Q: The target is Ribonuclease P protein component 2 from Candidatus Bathyarchaeota archaeon: MSPRASGGYEMPVHRKRRRYLKFWIRGDDAFSVKEVADAIQRSVLTLYGVHWLSAIEPNLIEFDEDSQSGILRCNHSHLREMRASLAFITSIGESKAAIRVERVSGTIRSLKRGEETA

The starting minibinder is: GVSIEEYTLEELEAMGYDVVPILNVPYNLYAINEDEEEVELPLSEDVQPVYVIIPKIDEDEDDVYETPAFIGYKKGNIVTVYR

The two are predicted to dock like this:
Amino acid sequence: MSPRASGGYEMPVHRKRRRYLKFWIRGDDAFSVKEVADAIQRSVLTLYGVHWLSAIEPNLIEFDEDSQSGILRCNHSHLREMRASLAFITSIGESKAAIRVERVSGTIRSLKRGEETA
Amino acid sequence: GVSIEEYTLEELEAMGYDVVPILNVPYNLYAINEDEEEVELPLSEDVQPVYVIIPKIDEDEDDVYETPAFIGYKKGNIVTVYR
């Protein structure tokens, strides 16, 4: 949607609000960032379809393949659908796996509380 | 085994669950870890809506919540849940 002008000044652009989910993968195998991202997207598509995929807007921001943990971003108004999609996952690729959400926050900073570069 | 329980949406939410509707009923919708047996969520227009039932979380708490999600379907005012 394009911005609109108003009153001799440009109208404010609508702000997108996000939610961030810190998660880790429960399973015996290690997965690549691509496998995890694909599994998340596939679950959203399975439960909600392509239209809702764009509304939920899942985005894998970070994934550490050594610790099998990461940060997933989604639209704040669809956090419940995002969580449902994660909870529905029972395998990644051909290996049994589950995604466990450790923390949810409105900012990445809150998820990483206690550490800032000096 | 799997237990089959019936609740209203209001009862599930009062018990501390988020009851999240899904818009597409996937083929082979089933409870996790059954030995090749499918949960009886029929793929028909008569079984709607279908929900994923997960515990509520508090954004201010660092809790690891357990999987699995429960699957439920609604007929009339009753949600049938596979636990």

All structures and binding outcomes here are computed predictions, not assay measurements.

The first step makes I22D and D63T in the binder, whose Ile22 rests against target Leu47 while Asp63 grazes target Glu102. Does this variant improve binding?

A: No, it is a large predicted regression. The binder can no longer be placed reliably. A charge beside hydrophobic Leu47 is a plausible cause, though the two mutations cannot be separated.

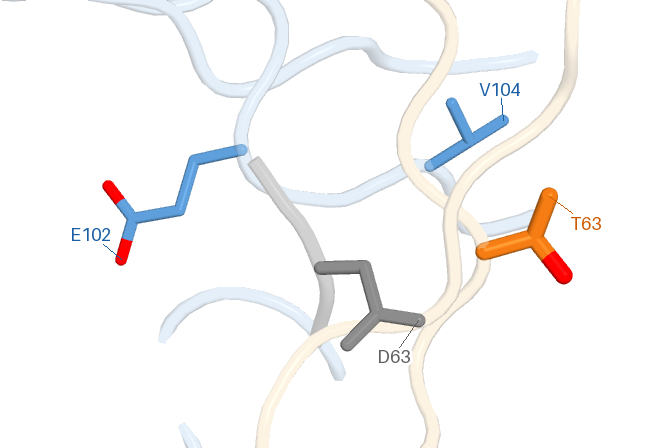
D63T overlaid on the earlier pose, with the old side chain gray, the new one orange, and target Glu102 and Val104 blue. Only one of the repeated predictions is pictured each time, with dashes for its possible hydrogen bonds; the text follows the consensus of the predictions, so the two can differ.

Q: Binder Glu34 has no steady partner, and Tyr65 lies against target Val101. Do E34P and Y65Q strengthen or weaken the complex?

A: They are predicted to strengthen it, making this the incumbent, the design that further mutations build on. Pro34 and Gln65 only brush target Ala98 and Arg100, respectively. However, binder Asp35, Glu59 and Asp60 now engage target Arg26, Arg19 and the Val104 backbone, so the loops may settle more favourably.

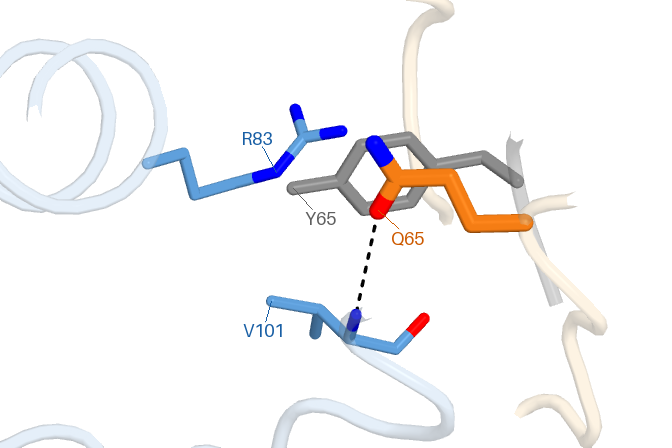
Y65Q with target Arg83 and Val101.

Q: Binder Ser3 makes no lasting contact, Ile57 sits against target Arg83 and Val104, and Asp63 skims target Glu102. What is your verdict on S3E, I57V and D63Q?

A: Favourable; predicted binding goes up, and all three are kept. Glu3 stays unengaged, and Val57 retains both partners. Gln63 packs against target Val101 and Glu102, forming a backbone hydrogen bond with the latter. Removing a negative charge near Glu102 may allow this pairing.

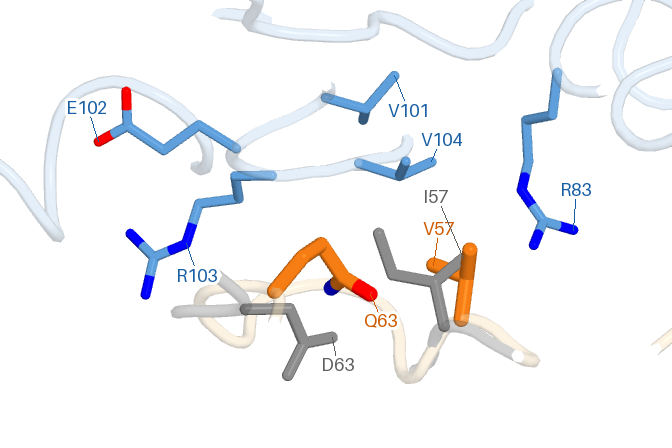
I57V and D63Q with target Arg83 and Val101 through Val104.

Q: Binder Val20 nestles among target Arg80, Glu81 and Ala84, and Leu29 meets target Phe88. Do V20Q and L29F improve or worsen binding?

A: They worsen it greatly in the prediction, leaving no dependable docking arrangement. This helical surface may not accommodate polar glutamine, a bulkier ring, or either.

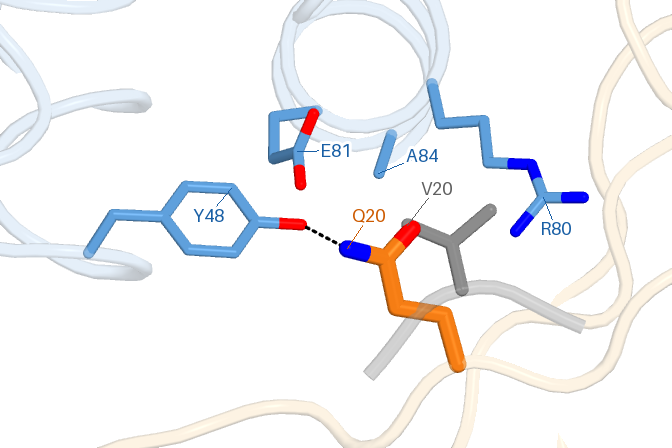
V20Q with target Tyr48, Arg80, Glu81 and Ala84.

Q: Binder Glu59 forms a salt bridge with target Arg19, while Asp60 hydrogen-bonds to target Arg103, Val104, Ser105 and Ser110. What would you expect E59N and D60L to do to binding?

A: Probably weaken it. In the model, Asn59 disengages and Leu60 leans on Arg19, while binder Asp62 and Gln63 lose their salt bridge and backbone bond, respectively. Binder Glu61 picks up Ser110, apparently too little to replace that polar network.

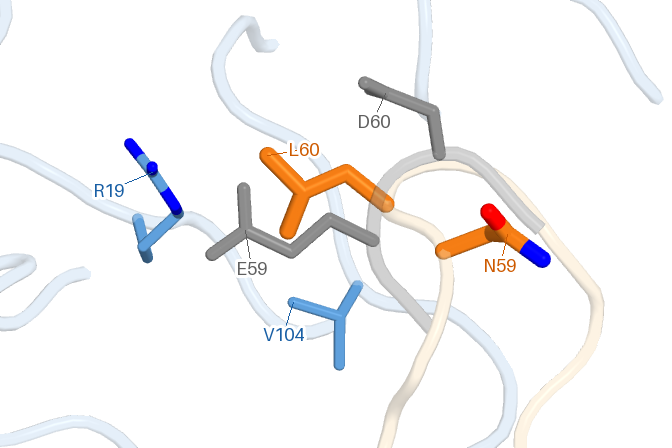
E59N and D60L with target Arg19 and Val104, the old binder overlaid on the new pose.

Q: Binder Leu23 touches target Tyr48 and Trp52 and bonds to the Leu47 backbone; Val57 contacts target Arg83 and Val104. Is L23F with V57S an improvement?

A: No, a large computed regression. Phe23 preserves leucine's contacts, but Ser57 loses Val104 and hardly reaches Arg83. Reduced nonpolar packing at 57 is the likelier explanation.

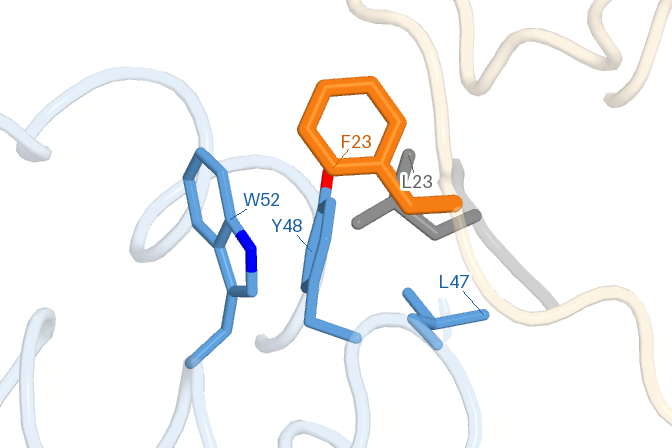
L23F with target Leu47, Tyr48 and Trp52.

Q: The backbone of binder Pro21 hydrogen-bonds to target Tyr48, and Val57 lies against target Arg83 and Val104. Do P21R and V57D strengthen or weaken the complex?

A: They are predicted to weaken it severely, and no trustworthy complex emerges. Losing proline may loosen the binder's strand, while aspartate probably suits Val104 poorly.

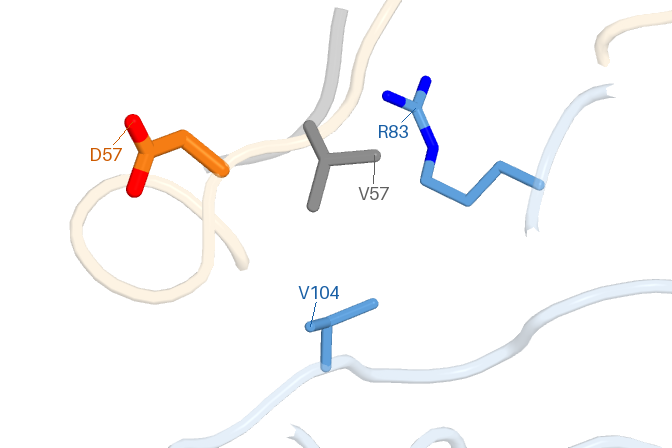
V57D overlaid on the earlier pose, with target Arg83 and Val104.

Q: Binder Asp35 pairs with target Arg26, and Lys56 just reaches target Arg83. What verdict would you give D35A and K56R?

A: Unfavourable; predicted binding drops sharply. Ala35 disengages and Arg56 remains peripheral. Binder Glu36 takes over Arg26 but releases target Lys96, while binder Asp18 loses its bridge to Arg83 and Asp60 its backbone bond to target Val104. These scattered losses may explain the drop.

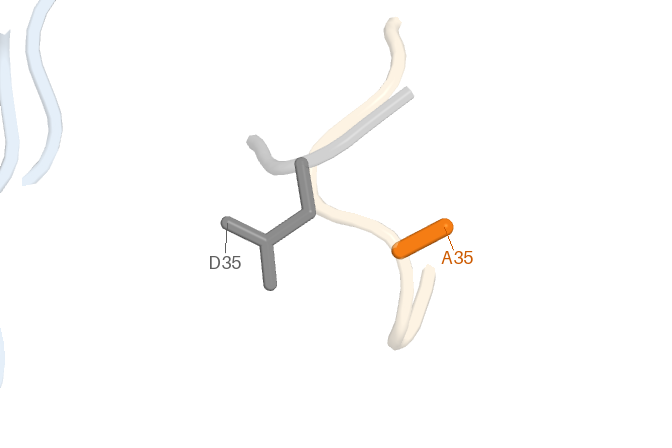
D35A, with the old binder overlaid on the new pose and no target residue near enough to draw.

Q: Binder Val20 contacts target Arg80, Glu81 and Ala84; Val57 meets target Arg83 and Val104; Gln63 lies along target Val101 and Glu102. Do V20W, V57Y and Q63K improve or worsen binding?

A: They worsen predicted binding substantially, and the binder's placement becomes uncertain. Large aromatics may overcrowd sites that fit valine, although lysine could also contribute.

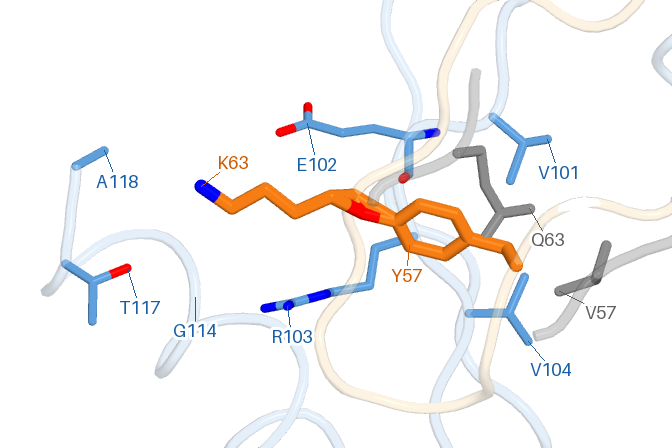
V57Y and Q63K overlaid on the earlier pose, near target Val101 through Val104.

Q: Binder Gln65 lightly touches target Trp24 and Arg100, and Glu66 currently has no stable partner. What do you expect from Q65E and E66V?

A: Probably weaker binding. The modelled binder shifts, with Glu65 brushing target Glu102 and Arg103 and Val66 unengaged. Target Arg83 loses its bridge to binder Asp18 and its packing with Val57, which may be the cost of that shift.

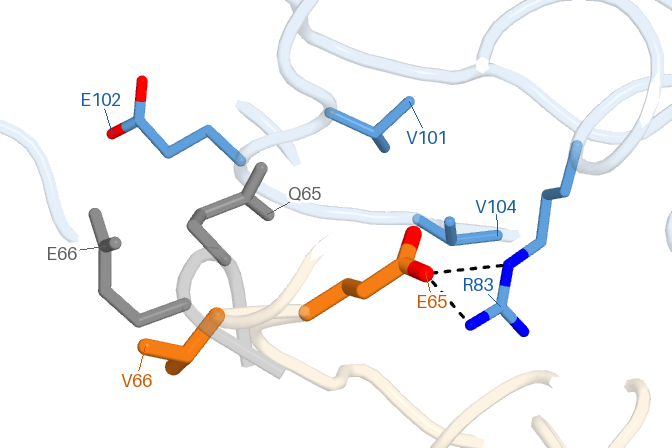
Q65E and E66V with target Arg83, Val101, Glu102 and Val104, the old binder overlaid on the new pose.

Q: Binder Ile22 rests on target Leu47, Leu23 on target Tyr48 and Trp52, and Glu61 grazes target Glu102 and Arg103. Do I22V, L23A and E61M represent an improvement?

A: No, a predicted regression. Val22 and Met61 keep similar contacts. Ala23 retains Tyr48 and the backbone bond to Leu47 but loses Trp52, suggesting that alanine is too short to cover both rings.

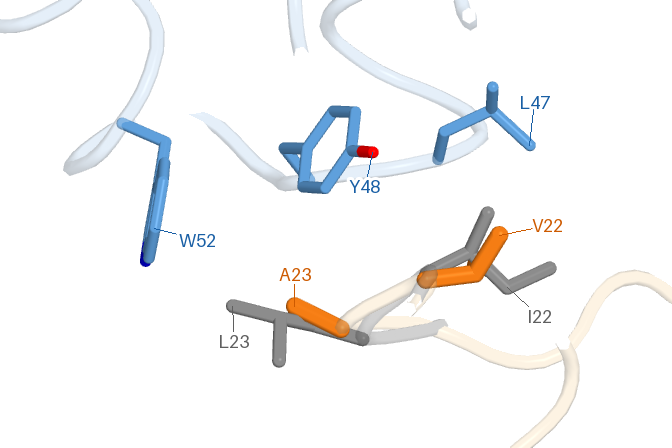
I22V and L23A with target Leu47, Tyr48 and Trp52.

Q: Binder Leu23 covers those same rings, Glu36 bonds through its backbone to target Lys96, and Glu59 pairs with target Arg19. Do L23V, E36S and E59W strengthen or weaken the complex?

A: They weaken the modelled complex considerably. Val23 misses Trp52 here, Ser36 disengages, and Trp59 merely brushes Arg19. The lost salt bridge may matter, but all three sites give something up.

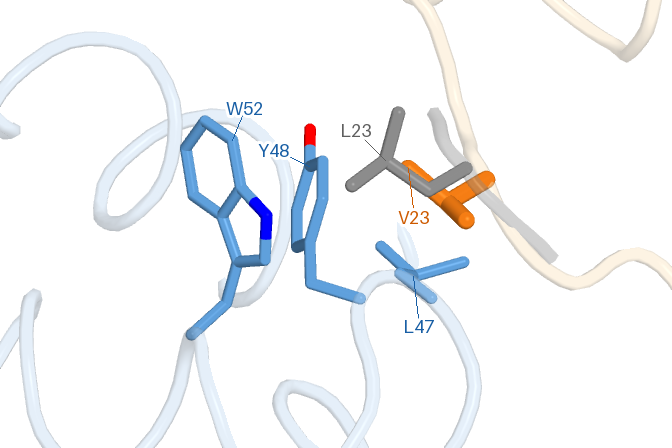
L23V with target Leu47, Tyr48 and Trp52.

Q: Binder Val47 has no consistent target contact, while Val57 touches target Arg83 and Val104. What is the verdict on V47N and V57I?

A: Favourable; computed binding rises, and this becomes the incumbent. Asn47 stays unengaged, Ile57 keeps the same partners, and binder Pro26 meets target Thr46, although Asn24 stops packing against target Leu47. These contacts do not clearly explain the gain.

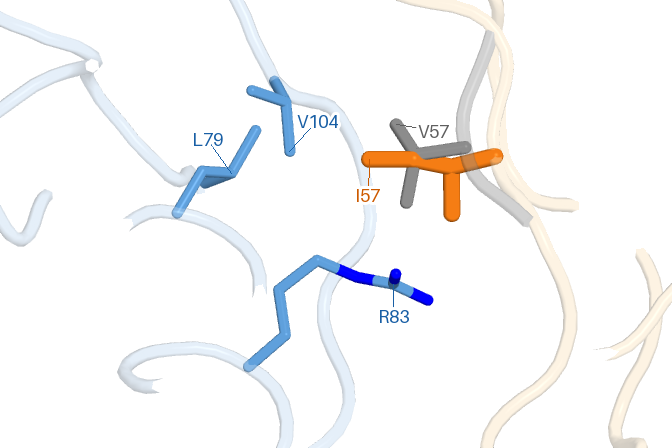
V57I with target Leu79, Arg83 and Val104.

Q: Binder Asn24 shares a backbone bond with target Leu47, Ile32 touches target Phe88, and Val52 covers target Ala84. Do N24Y, I32Y and V52A improve or worsen binding?

A: They are predicted to worsen it. Tyr24 keeps the bond and adds packing against target Leu47 and Tyr48, but Tyr32 leaves Phe88. Ala52 switches to Phe88, and binder Val20 loses Ala84. Despite some new contacts, the rearranged hydrophobic patch probably fits less well.

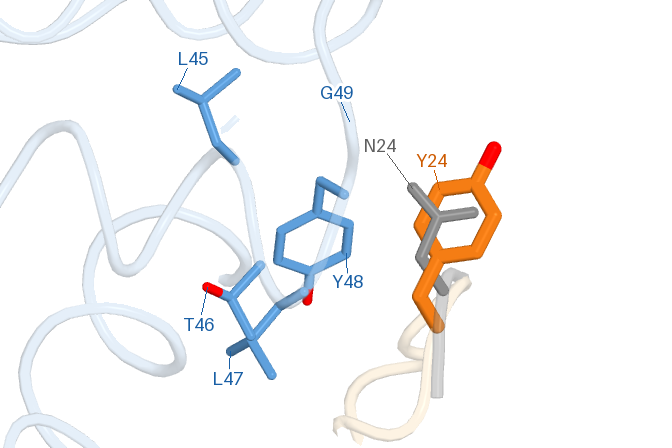
N24Y with target Leu45 through Gly49.

Q: Binder Leu23 lies against target Tyr48 and Trp52, while Asp62 bridges to target Arg103 beside the like-charged Glu102. What would L23V and D62F do to binding, if anything?

A: Probably nothing, so the incumbent stays. Val23 reaches both rings in this model, and Phe62 packs against target Glu102 and Ala118. New packing and reduced repulsion may offset the lost salt bridge.

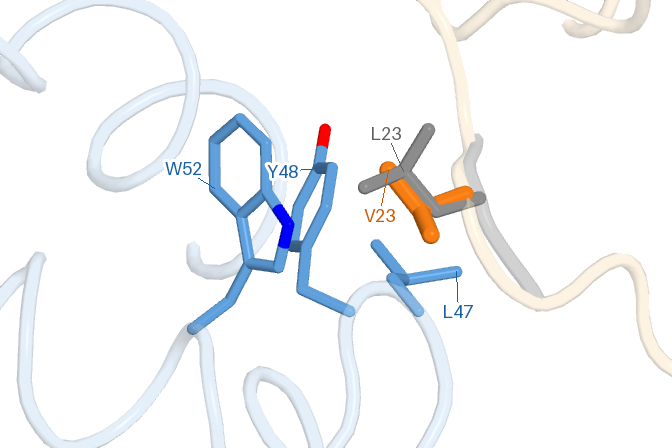
L23V beside target Leu47, Tyr48 and Trp52.

Q: Binder Ile57 contacts target Arg83 and Val104, and Gln63 packs along target Val101 and Glu102 with a backbone bond. Is I57E with Q63D an improvement?

A: No, a modelled regression. Glu57 keeps only Val104, and Asp63 loses its bond while placing a negative charge near Glu102. Binder Glu59 also releases target Arg19, and Asp60 its backbone bond to Val104, suggesting that repulsion and poorer packing loosen the loop.

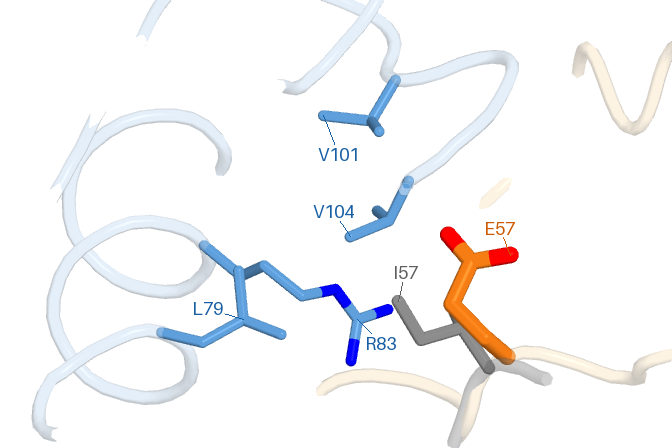
I57E with target Leu79, Arg83, Val101 and Val104.

Q: Binder Ile57 has those same partners, and Glu61 skims target Glu102 and Arg103. Do I57V and E61I strengthen or weaken the complex?

A: Neither, by prediction, and they are not kept. Val57 holds Arg83 but not Val104, while Ile61 stays marginal. Either branched residue seems adequate at 57.

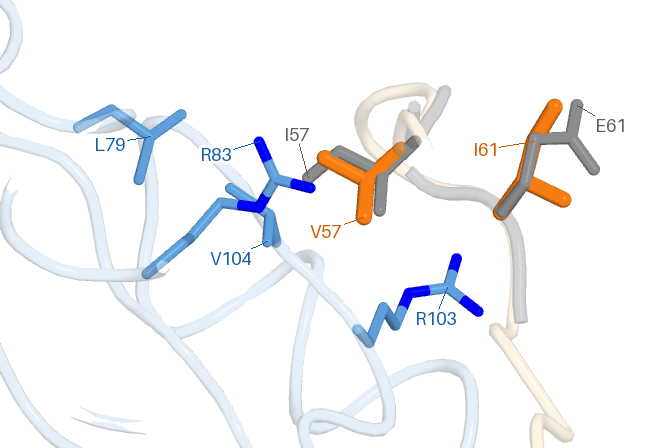
I57V and E61I with target Leu79, Arg83, Arg103 and Val104.

Q: Binder Leu23 and Asn24 bond to the backbone of target Leu47, Leu23 also covers the aromatic pair, and Asp62 bridges to target Arg103. What verdict do L23M, N24H and D62T get?

A: Neutral; predicted binding is flat, and the incumbent stands. Met23 preserves leucine's contacts, His24 adds a hydrogen bond to the backbone of target Gly49, and Thr62 hydrogen-bonds to Arg103. These look like roughly equivalent exchanges.

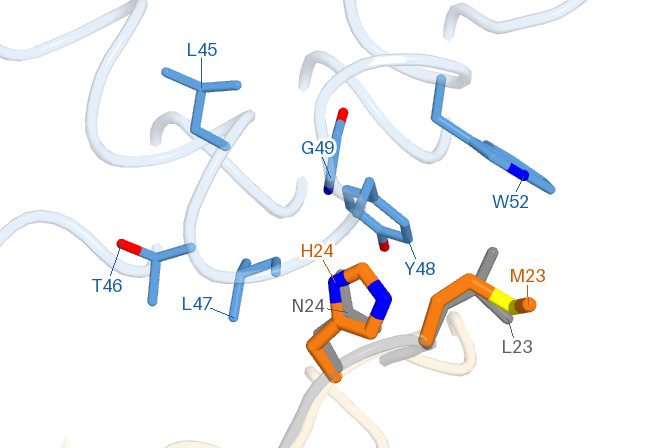
L23M and N24H with target Leu45 through Gly49 and Trp52.

Q: Binder Ile22 meets target Leu47, Leu23 meets target Tyr48 and Trp52, and Ile57 meets target Arg83 and Val104. Do I22L, L23E and I57S improve or worsen binding?

A: They worsen predicted binding greatly, with no reliable bound arrangement. Putting charged or polar groups at two hydrophobic contacts is the likely cause.

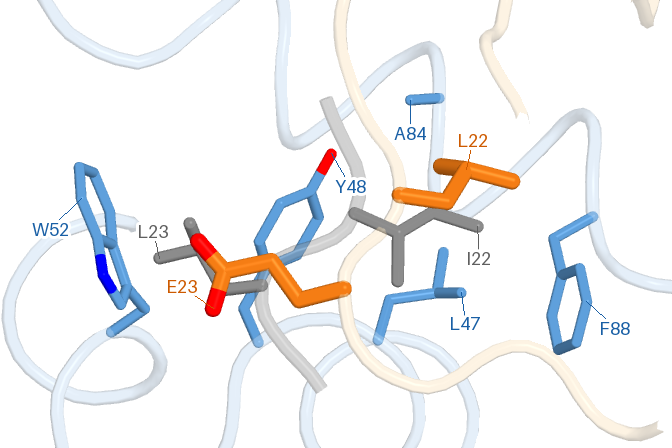
I22L and L23E with target Leu47, Tyr48, Trp52, Ala84 and Phe88.

Q: Which design is best overall?

A: The incumbent carrying S3E, E34P, V47N, D63Q and Y65Q, with Ile57 restored. Its interface is confidently modelled, and it is predicted to bind far better than the start: GVEIEEYTLEELEAMGYDVVPILNVPYNLYAINPDEEEVELPLSEDNQPVYVIIPKIDEDEDQVQETPAFIGYKKGNIVTVYR

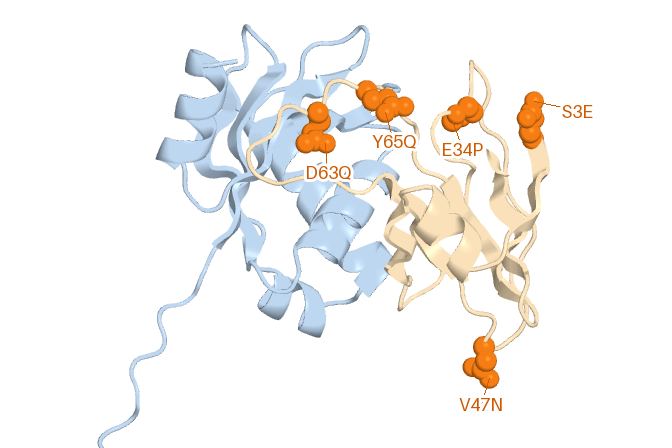
The final complex, with the target pale blue, the binder pale orange, and side chains that differ from the start as orange spheres.

Q: What does this target want from a binder?

A: The predictions favour moderately sized hydrophobic side chains against its helices, though every step combines mutations, so individual preferences are inferred. Binder Val20, Val52 and Ile54 cover the stretch from target Arg80 to Ala84, while binder Leu29, Ile32 and Ile71 gather around target Phe88. Binder Ile22 covers target Leu47, whose backbone bonds to binder positions 23 and 24. Position 23 should reach target Tyr48 and Trp52, as leucine, methionine and sometimes valine do. Position 57 suits isoleucine or valine.

Polar contacts surround this packing. The predictions favour acids at binder 18, facing target Arg80 and Arg83, and at 59, facing target Arg19. They also favour binder Asp60 and a neutral Gln63 pairing with the target backbone at Val104 and Glu102. Binder positions 61 and 62 appear more forgiving.

They argue against charges at binder 21 to 23, alanine at 23, polar or aromatic replacements at 20 and 57, an acid at 63, and stripping the acids from 59 and 60.